Designing a minibinder against a DUF4258 domain-containing protein

The target is a protein containing the DUF4258 domain, and the binder is a helical miniprotein of 75 residues.

Target sequence: MTPRGQRDYGGVRLSRHAVERFVERFGVEADRAEARLREALGRTRRLGRNPANGAIAVLALHEGRTLVAVLQDGTCLTVLTWNQFEPRLPDFGRPKVPRKWGRTLARLAAPVDEPKPRRPQS

Starting binder: DDEEMAEFFRSNSPERAMILIMFRFFGEFEKMRKFSEARKREIMEEMREFFAKLPGVSREAAEVFLEVLYKALFQ

The predicted pose of the binder on its target:
Amino acid sequence: MTPRGQRDYGGVRLSRHAVERFVERFGVEADRAEARLREALGRTRRLGRNPANGAIAVLALHEGRTLVAVLQDGTCLTVLTWNQFEPRLPDFGRPKVPRKWGRTLARLAAPVDEPKPRRPQS
Amino acid sequence: DDEEMAEFFRSNSPERAMILIMFRFFGEFEKMRKFSEARKREIMEEMREFFAKLPGVSREAAEVFLEVLYKALFQ
Repeated sequence: MTPRGQRDYGGVRLSRHAVERFVERFGVEADRAEARLREALGRTRRLGRNPANGAIAVLALHEGRTLVAVLQDGTCLTVLTWNQFEPRLPDFGRPKVPRKWGRTLARLAAPVDEPKPRRPQS
Repeated sequence: DDEEMAEFFRSNSPERAMILIMFRFFGEFEKMRKFSEARKREIMEEMREFFAKLPGVSREAAEVFLEVLYKALFQ
């Protein structure tokens, strides 16, 4: 499936800095980091553009974790975790995601001590 | 708080808002996708009540958001 708004940036140049940050921040083995980062960048959502310098931020996933890549002039300049990127959302034309979502979604997704399953009733 | 939520929805379409939230909290959504259908429907109702209590979010925006949430949990 090709969701609307999905972008393939797997072909951009990867700066050494971006690869090093990916290793450091996402715990990827150094000898696989470039390939893994290209794979993640193959399925992104465009988050916004920084009007001060023209950089764009894109959202991607790596092993279930949110990854934000900052791209400029055909190059991935850096890679951030969401927590590292979130304060910069306004620079890219987006308000911060409200923190109320964090507590609500964590509660809804929490493991539930499940009592025995409800039995089917005839 | 509620003013932060209202600003978020003023600054983003409901679809964009949902995309940002889904990417920000991907792990939580993946856990919820694995829940039973009954639990997923309970979550949908809790989210409907959550939006009903938020100032600054129109009924129309909340319904669009809930439609996208439904797709995220059931598709």

The site spans target strands bearing R45, L59 and L61, helical stretches around W82 and from K100 to A109, and neighbouring loops, including R94 to P98. Every structure and every effect on binding described here comes from computation, with no measurement behind it. Each round makes several swaps in the working design and is compared with it. At first this is the starting binder, which cannot be placed reliably on the target.

1. Q: What does F8V/F23R/F35D do, in the binder's first helix, second helix and a loop? A: It is expected to hurt. Three aromatic rings give way to a small branched group and two charges. Neither version has a dependable placement, so contacts cannot explain the difference. The starting binder stays.

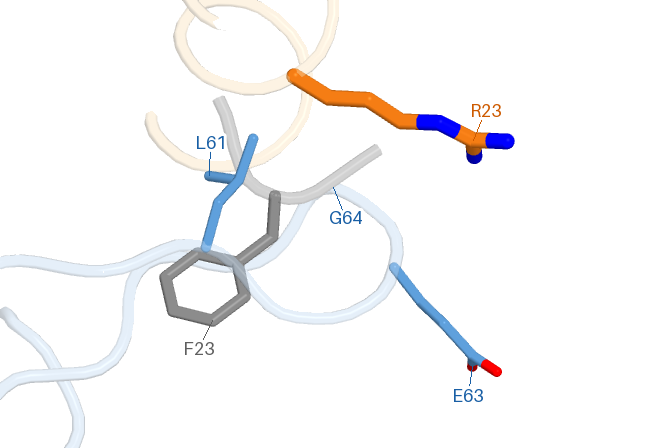
F23R near target L61, E63 and G64, with the old binder overlaid on the new pose; in all close-ups the old side chain is gray, the new one orange and target residues blue. Here and below, any dashes link polar atoms that lie close in one sampled model; the text counts only contacts that most of the models share.

2. Q: How about R16P/I21E in the second helix, with F26Y in the third? A: Predicted affinity falls. The binding geometry remains uncertain. Proline can disrupt a helix and glutamate is costly to bury, but these are only general possibilities, and the swaps are dropped.

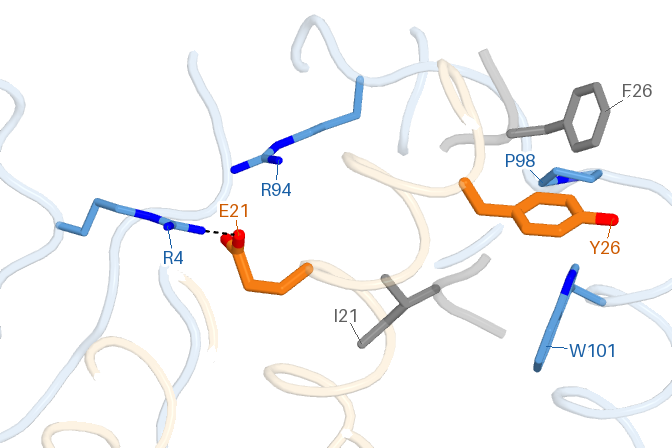
F26Y and I21E with target R4, R94, P98 and W101, the old binder overlaid on the new pose.

3. Q: What if three phenylalanines change through F8I/F9W/F35Y? A: This is expected to reduce affinity. The first helix trades one ring for a branched chain and enlarges another, while the loop gains a hydroxyl. With the binder still unplaced, no particular contact can be blamed.

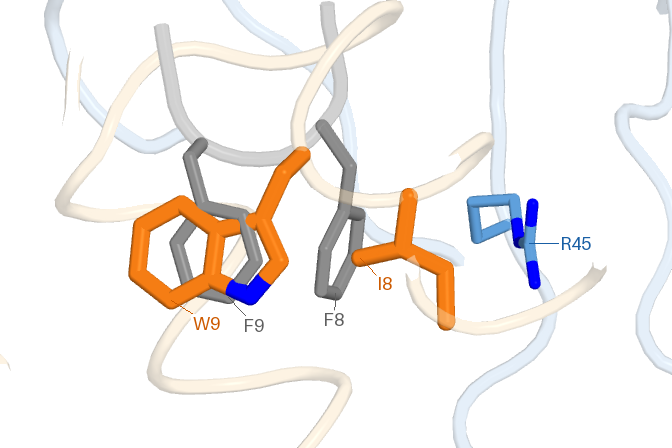
F8I and F9W with target R45, the old binder overlaid on the new pose.

4. Q: What follows from replacing two arginines in the second helix, R16E/R24A? A: The pair is expected to enhance affinity. A credible complex appears, in which binder E16 forms a salt bridge with target R45. Binder A24 rests against target V97 and hydrogen-bonds through backbone to R94. Removing positive charges that face target arginines plausibly relieves repulsion, though neither swap is tested alone. This becomes the working design.

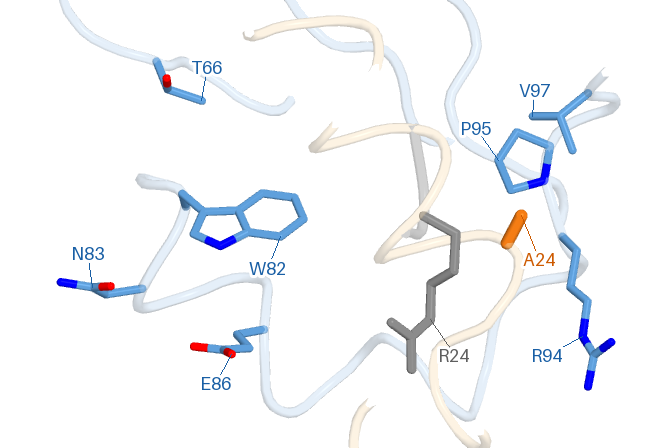
R24A among target W82, E86, R94, P95 and V97.

5. Q: Where does S11E/I21L/F50T lead, across the first, second and fourth helices? A: Predicted affinity drops, and the placement becomes unreliable. Binder S11 had a backbone hydrogen bond to target R45, I21 touched V97 and W101, and F50 lay against K100, W101 and T104. A small polar threonine may cover that last surface poorly. The working design is unchanged.

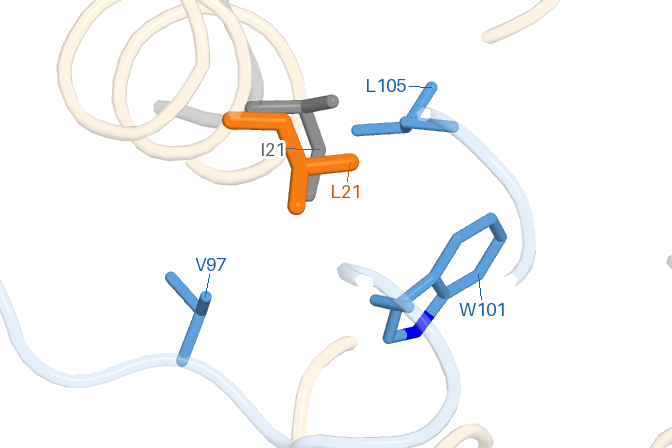
I21L beside target V97, W101 and L105.

6. Q: And I21L paired with E28H, in the third helix? A: The combination is expected to hurt. Binder L21 touches target V97 and W101 just as isoleucine did, while H28 keeps glutamate's contacts with L105 and A109 and adds A106. The contacts offer no explanation for the decline, and the pair is set aside.

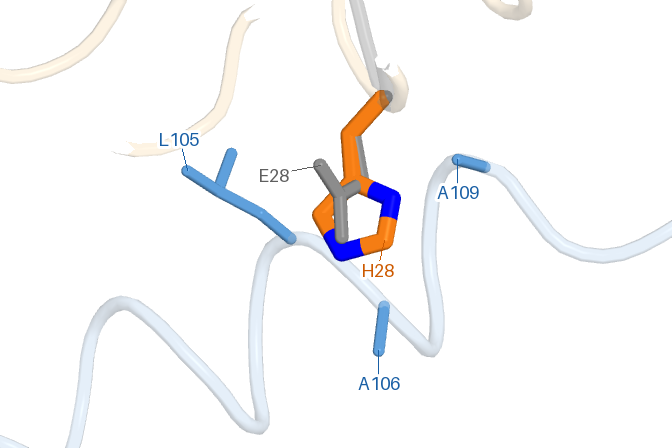
E28H with target L105, A106 and A109, the old binder overlaid on the new pose.

7. Q: What comes of I21M/A24R in the second helix and F50E in the fourth? A: Affinity is predicted to fall. The complex is no longer well defined. Arginine returns to a binder position next to target R94 and V97, and a charge replaces the ring against W101. Either could be unfavorable, and the methionine's effect cannot be separated out. None is kept.

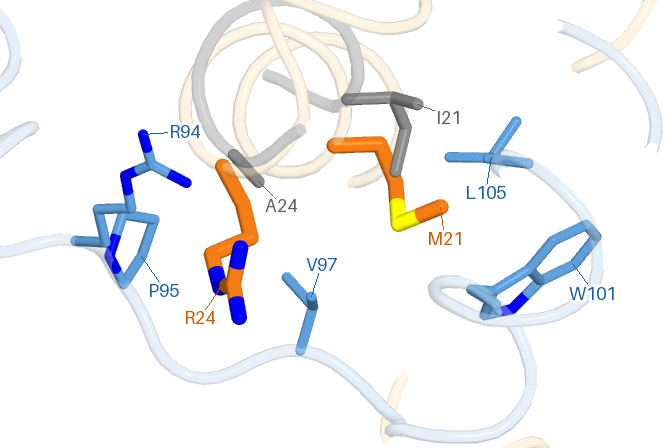
A24R and I21M near target R94, P95, V97, W101 and L105.

8. Q: What about D2N/K31R, in the first and third helices? A: These swaps are expected to reduce affinity. Binder D2 had a salt bridge with target K100, and K31 touched A109, but the variant cannot be positioned with confidence. Neutral asparagine cannot preserve the charge pair, which may be the cost. The round 4 design stays.

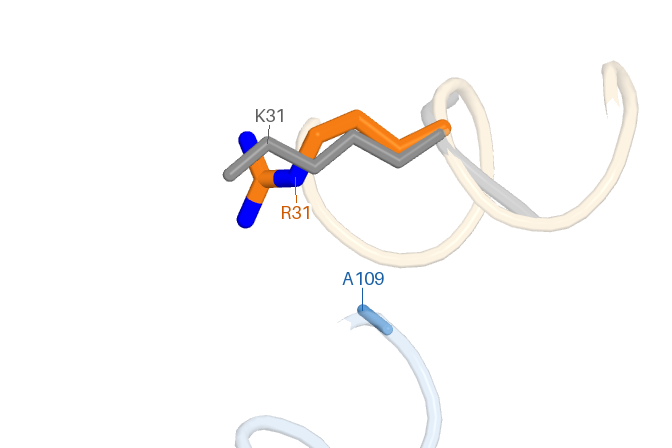
K31R beside target A109, the variant overlaid on the earlier design's pose.

9. Q: How does K31R fare alongside I19T/F23A in the second helix? A: Predicted affinity rises. Binder T19 keeps isoleucine's contacts with target L59 and W82. A23 retains L89 and P95 but gives up the ring's contacts with L47, W82 and F85, and R31 hydrogen-bonds to the backbone of A109. Binder E16 gains a salt bridge with target R43 and L20 reaches L59, although binder I21 loses V97 and R39 loses V112. Smaller side chains may let the helix seat better. All three swaps enter the working design.

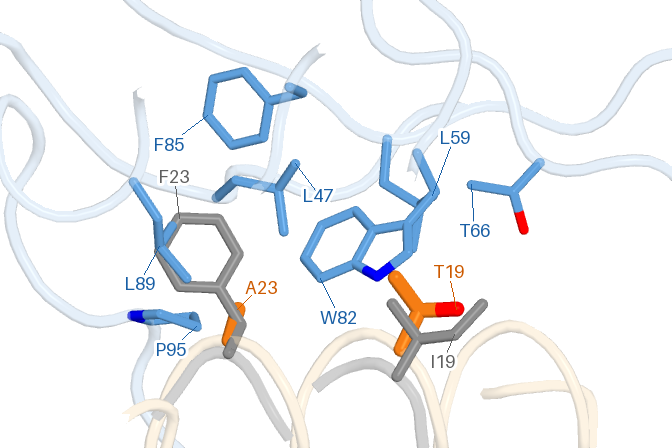
F23A and I19T among target L47, L59, W82, F85, L89 and P95.

10. Q: What happens with I21A/F25I/R31I, running from the second helix through a loop into the third? A: Predicted affinity falls sharply, and no trustworthy complex remains. Binder I21 touched target W101, while F25 spanned V97, W101, G102 and L105. Shrinking both probably leaves this hydrophobic patch underfilled, and isoleucine cannot replace the side-chain hydrogen bond from R31 to target A109. The swaps are discarded.

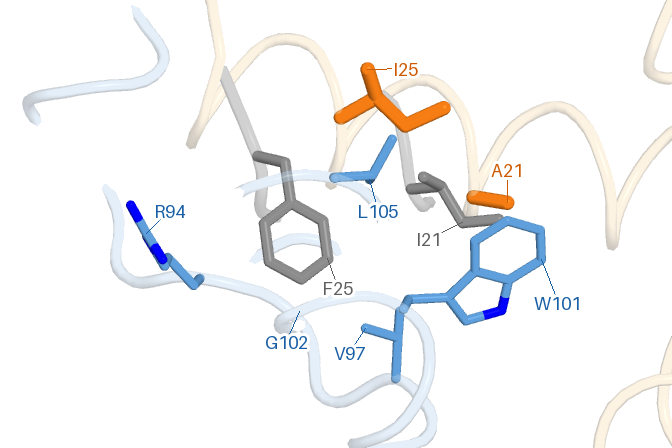
F25I and I21A with target V97, W101, G102 and L105, the variant overlaid on the earlier design's pose.

11. Q: What about F26W in the third helix, F50L in the fourth and L54A in the loop after it? A: The set is expected to hurt. Binder W26 keeps target L89 but exchanges E86 for P90. L50 holds W101 while losing K100 and T104, and A54 loses leucine's faint contact with K100. Binder F8 also leaves W101. Thinner coverage of this target helix is a plausible cause, and the round 9 design stays.

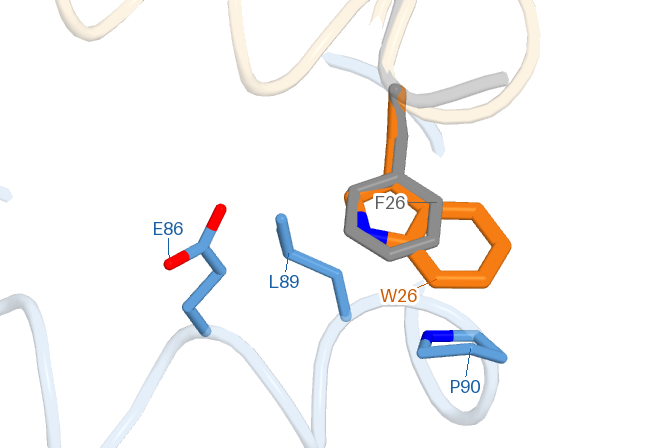
F26W beside target E86, L89 and P90.

12. Q: Now take A23E in the second helix with E46N/F50L in the fourth: what results? A: This is expected to reduce affinity greatly, and the binder's position becomes uncertain. Glutamate puts a charge where binder A23 met nonpolar target L89 and P95. Asparagine cannot maintain the salt bridge from E46 to target R107, and the F50 ring is removed again. Any of these could contribute, and none carries forward.

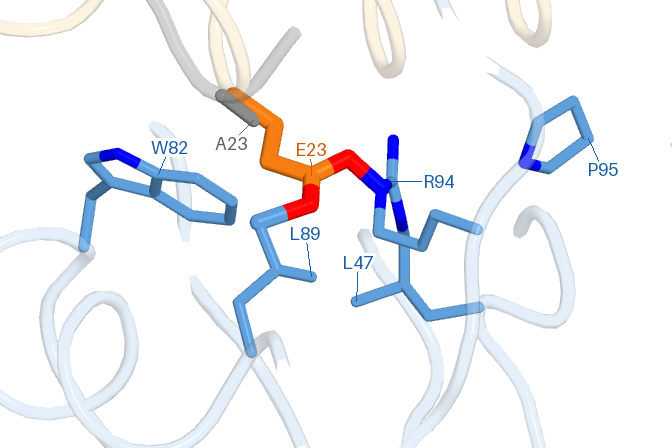
A23E among target L47, W82, L89, R94 and P95.

13. Q: What does M5Q in the first helix do with the loop swaps S13F/L54M? A: The three are expected to hurt badly, leaving no convincing placement. Binder M5 lay against target P98, K100 and W101, where polar glutamine may fit poorly. S13 only grazed target L61 and L54 only grazed K100, though their replacements could affect the loops' shapes. The working design stands.

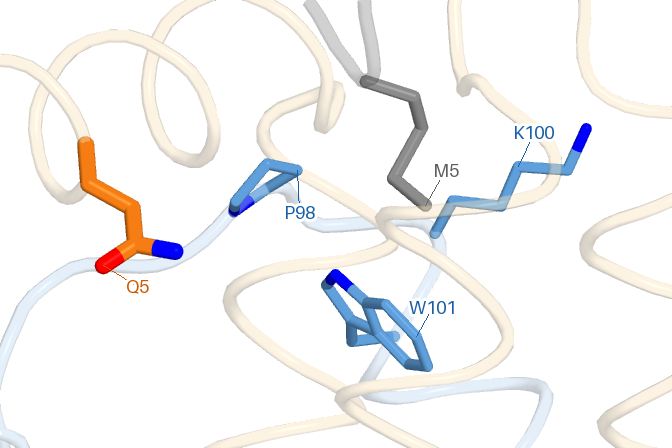
M5Q with target P98, K100 and W101, the variant overlaid on the earlier design's pose.

14. Q: How does M5F/E16A/M32I, one swap in each of the first three helices, turn out? A: Predicted affinity falls steeply. Binder F5 and I32 keep their predecessors' partners, P98, K100 and W101 for the first and L108 and A109 for the second. A16, however, loses the salt bridges to target R43 and R45 and merely brushes L59. That loss is the likeliest cause, though binder F8 also slips off W101. These swaps are dropped.

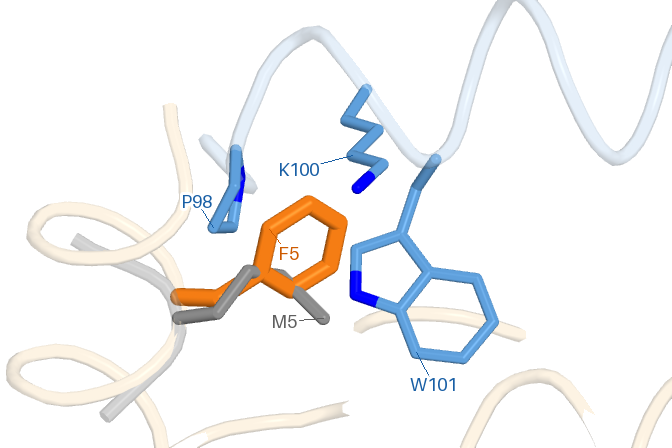
M5F beside target P98, K100 and W101.

15. Q: What is the effect of D2N/E16I/E46D, at three acidic positions? A: They are expected to reduce affinity. Binder N2 makes a hydrogen bond to target K100 in place of a salt bridge. I16 contacts R45, L59, A60 and L61 but cannot pair with the arginines' charges, and the shorter D46 loses R107 and scarcely reaches L108. Nonpolar contact apparently fails to repay the lost charge pairs, so the original acids stay.

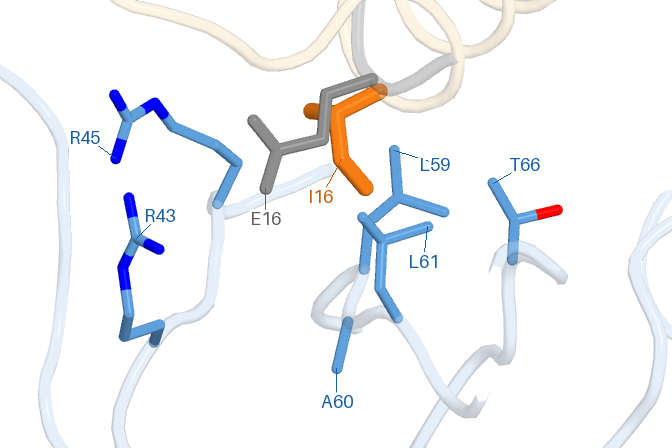
E16I among target R43, R45, L59, A60 and L61.

16. Q: What follows from S13L in the first loop and E46R in the fourth helix? A: Predicted affinity declines. Binder L13 makes no lasting target contact. R46 trades the salt bridge with target R107 for hydrogen bonds to the backbone of R107, L108 and A110. The binder shifts, and its S11 and N12 lose their hydrogen bonds to target R45. The new bonds seem not to offset those losses, and neither swap is retained.

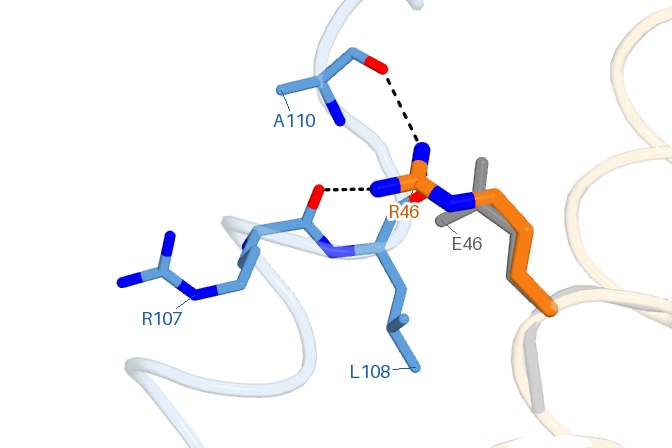
E46R with target R107, L108 and A110, the old binder overlaid on the new pose.

17. Q: Where do T19D/A24Y in the second helix and I43E in the fourth take us? A: They are expected to reduce affinity severely, and the complex cannot be modelled reliably. Acids replace binder T19, against target L59 and W82, and I43, against L108. Tyrosine may also crowd the space A24 occupies beside target R94, P95 and V97. The round 9 design remains.

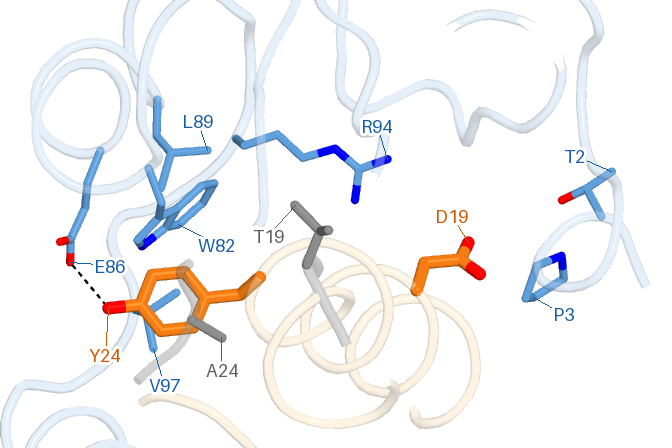
A24Y and T19D near target W82, E86, L89, R94 and V97.

18. Q: What happens when F9M, in the first helix, joins I21L/E28H? A: The trio is expected to help. Binder M9 keeps phenylalanine's contact with target W101, L21 adds L105 to W101, and H28 adds A106 to L105 and A109, while binder M5 loses P98. Broader coverage of the target helix may contribute. Yet I21L/E28H was expected to hurt in round 6, so the difference could lie in F9M, the round 9 swaps or both. This is the new working design.

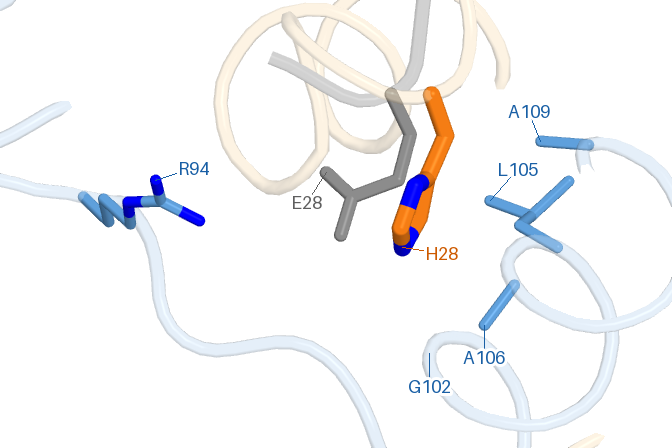
E28H among target G102, L105, A106 and A109.

19. Q: What about E15S/E16D in the second helix with E46V in the fourth? A: Predicted affinity falls. Binder S15 exchanges contact with target L61 for a hydrogen bond to R45. D16 pairs with R94 instead of R43 and R45, and V46 keeps L108 but loses R107. The binder shifts, taking its M5 and F8 away from target W101. Glutamate's reach may matter as well as its charge. The swaps are not adopted.

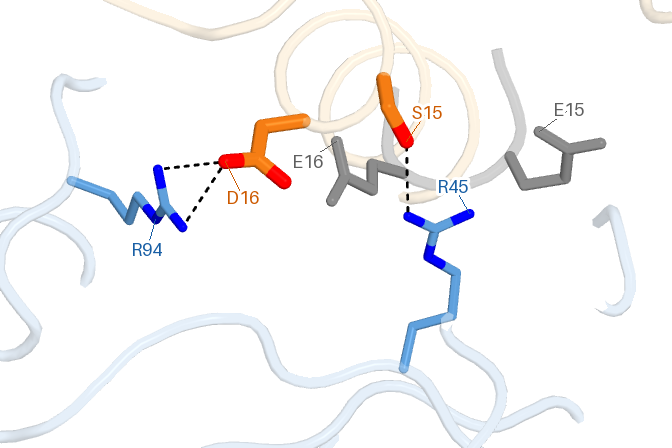
E16D and E15S with target R45 and R94, the old binder overlaid on the new pose.

The best design overall comes from round 18 and carries F9M/R16E/I19T/I21L/F23A/R24A/E28H/K31R. Its modelled interface is confident, and its predicted affinity is far above that of the start.

Final binder: DDEEMAEFMRSNSPEEAMTLLMAAFFGHFERMRKFSEARKREIMEEMREFFAKLPGVSREAAEVFLEVLYKALFQ

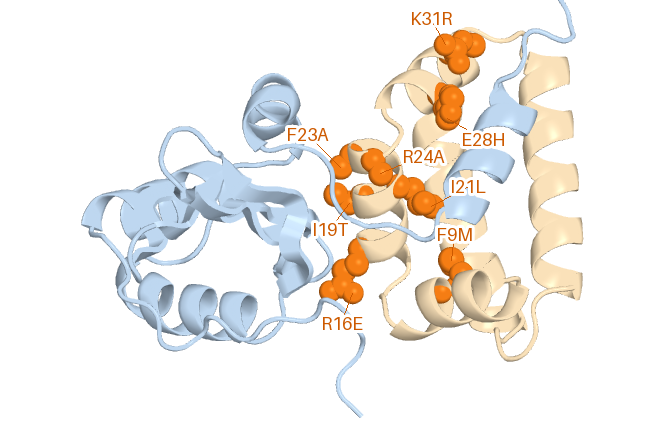
The final complex, with the target pale blue, the binder pale orange and side chains that differ from the start as orange spheres.

What does this target want? Since swaps always come in groups, the preferences at single positions are inferences. The predictions favor hydrophobic coverage of target W101 and its helix. Binder M5, F8, M9, L21, F25, M47, F50 and F51 gather around W101, while H28, F29 and M32 extend coverage along L105 to A109. They also favor acids facing the target's positive charges: binder E16 at R43 and R45, E46 at R107, and D1 and D2 at K100. Compact side chains suit the second helix, with binder T19 against target L59 and W82 and hydrogen-bonded to T66, and alanines at 23 and 24 beside P95.

The predictions argue against replacing glutamate at binder positions 16 and 46, even with aspartate, and against shrinking F25 or F50. They also disfavor charges at 19, 23 or 43 and bulky side chains at 24. Extra contacts alone do not assure higher predicted affinity, particularly when they come at the price of a salt bridge.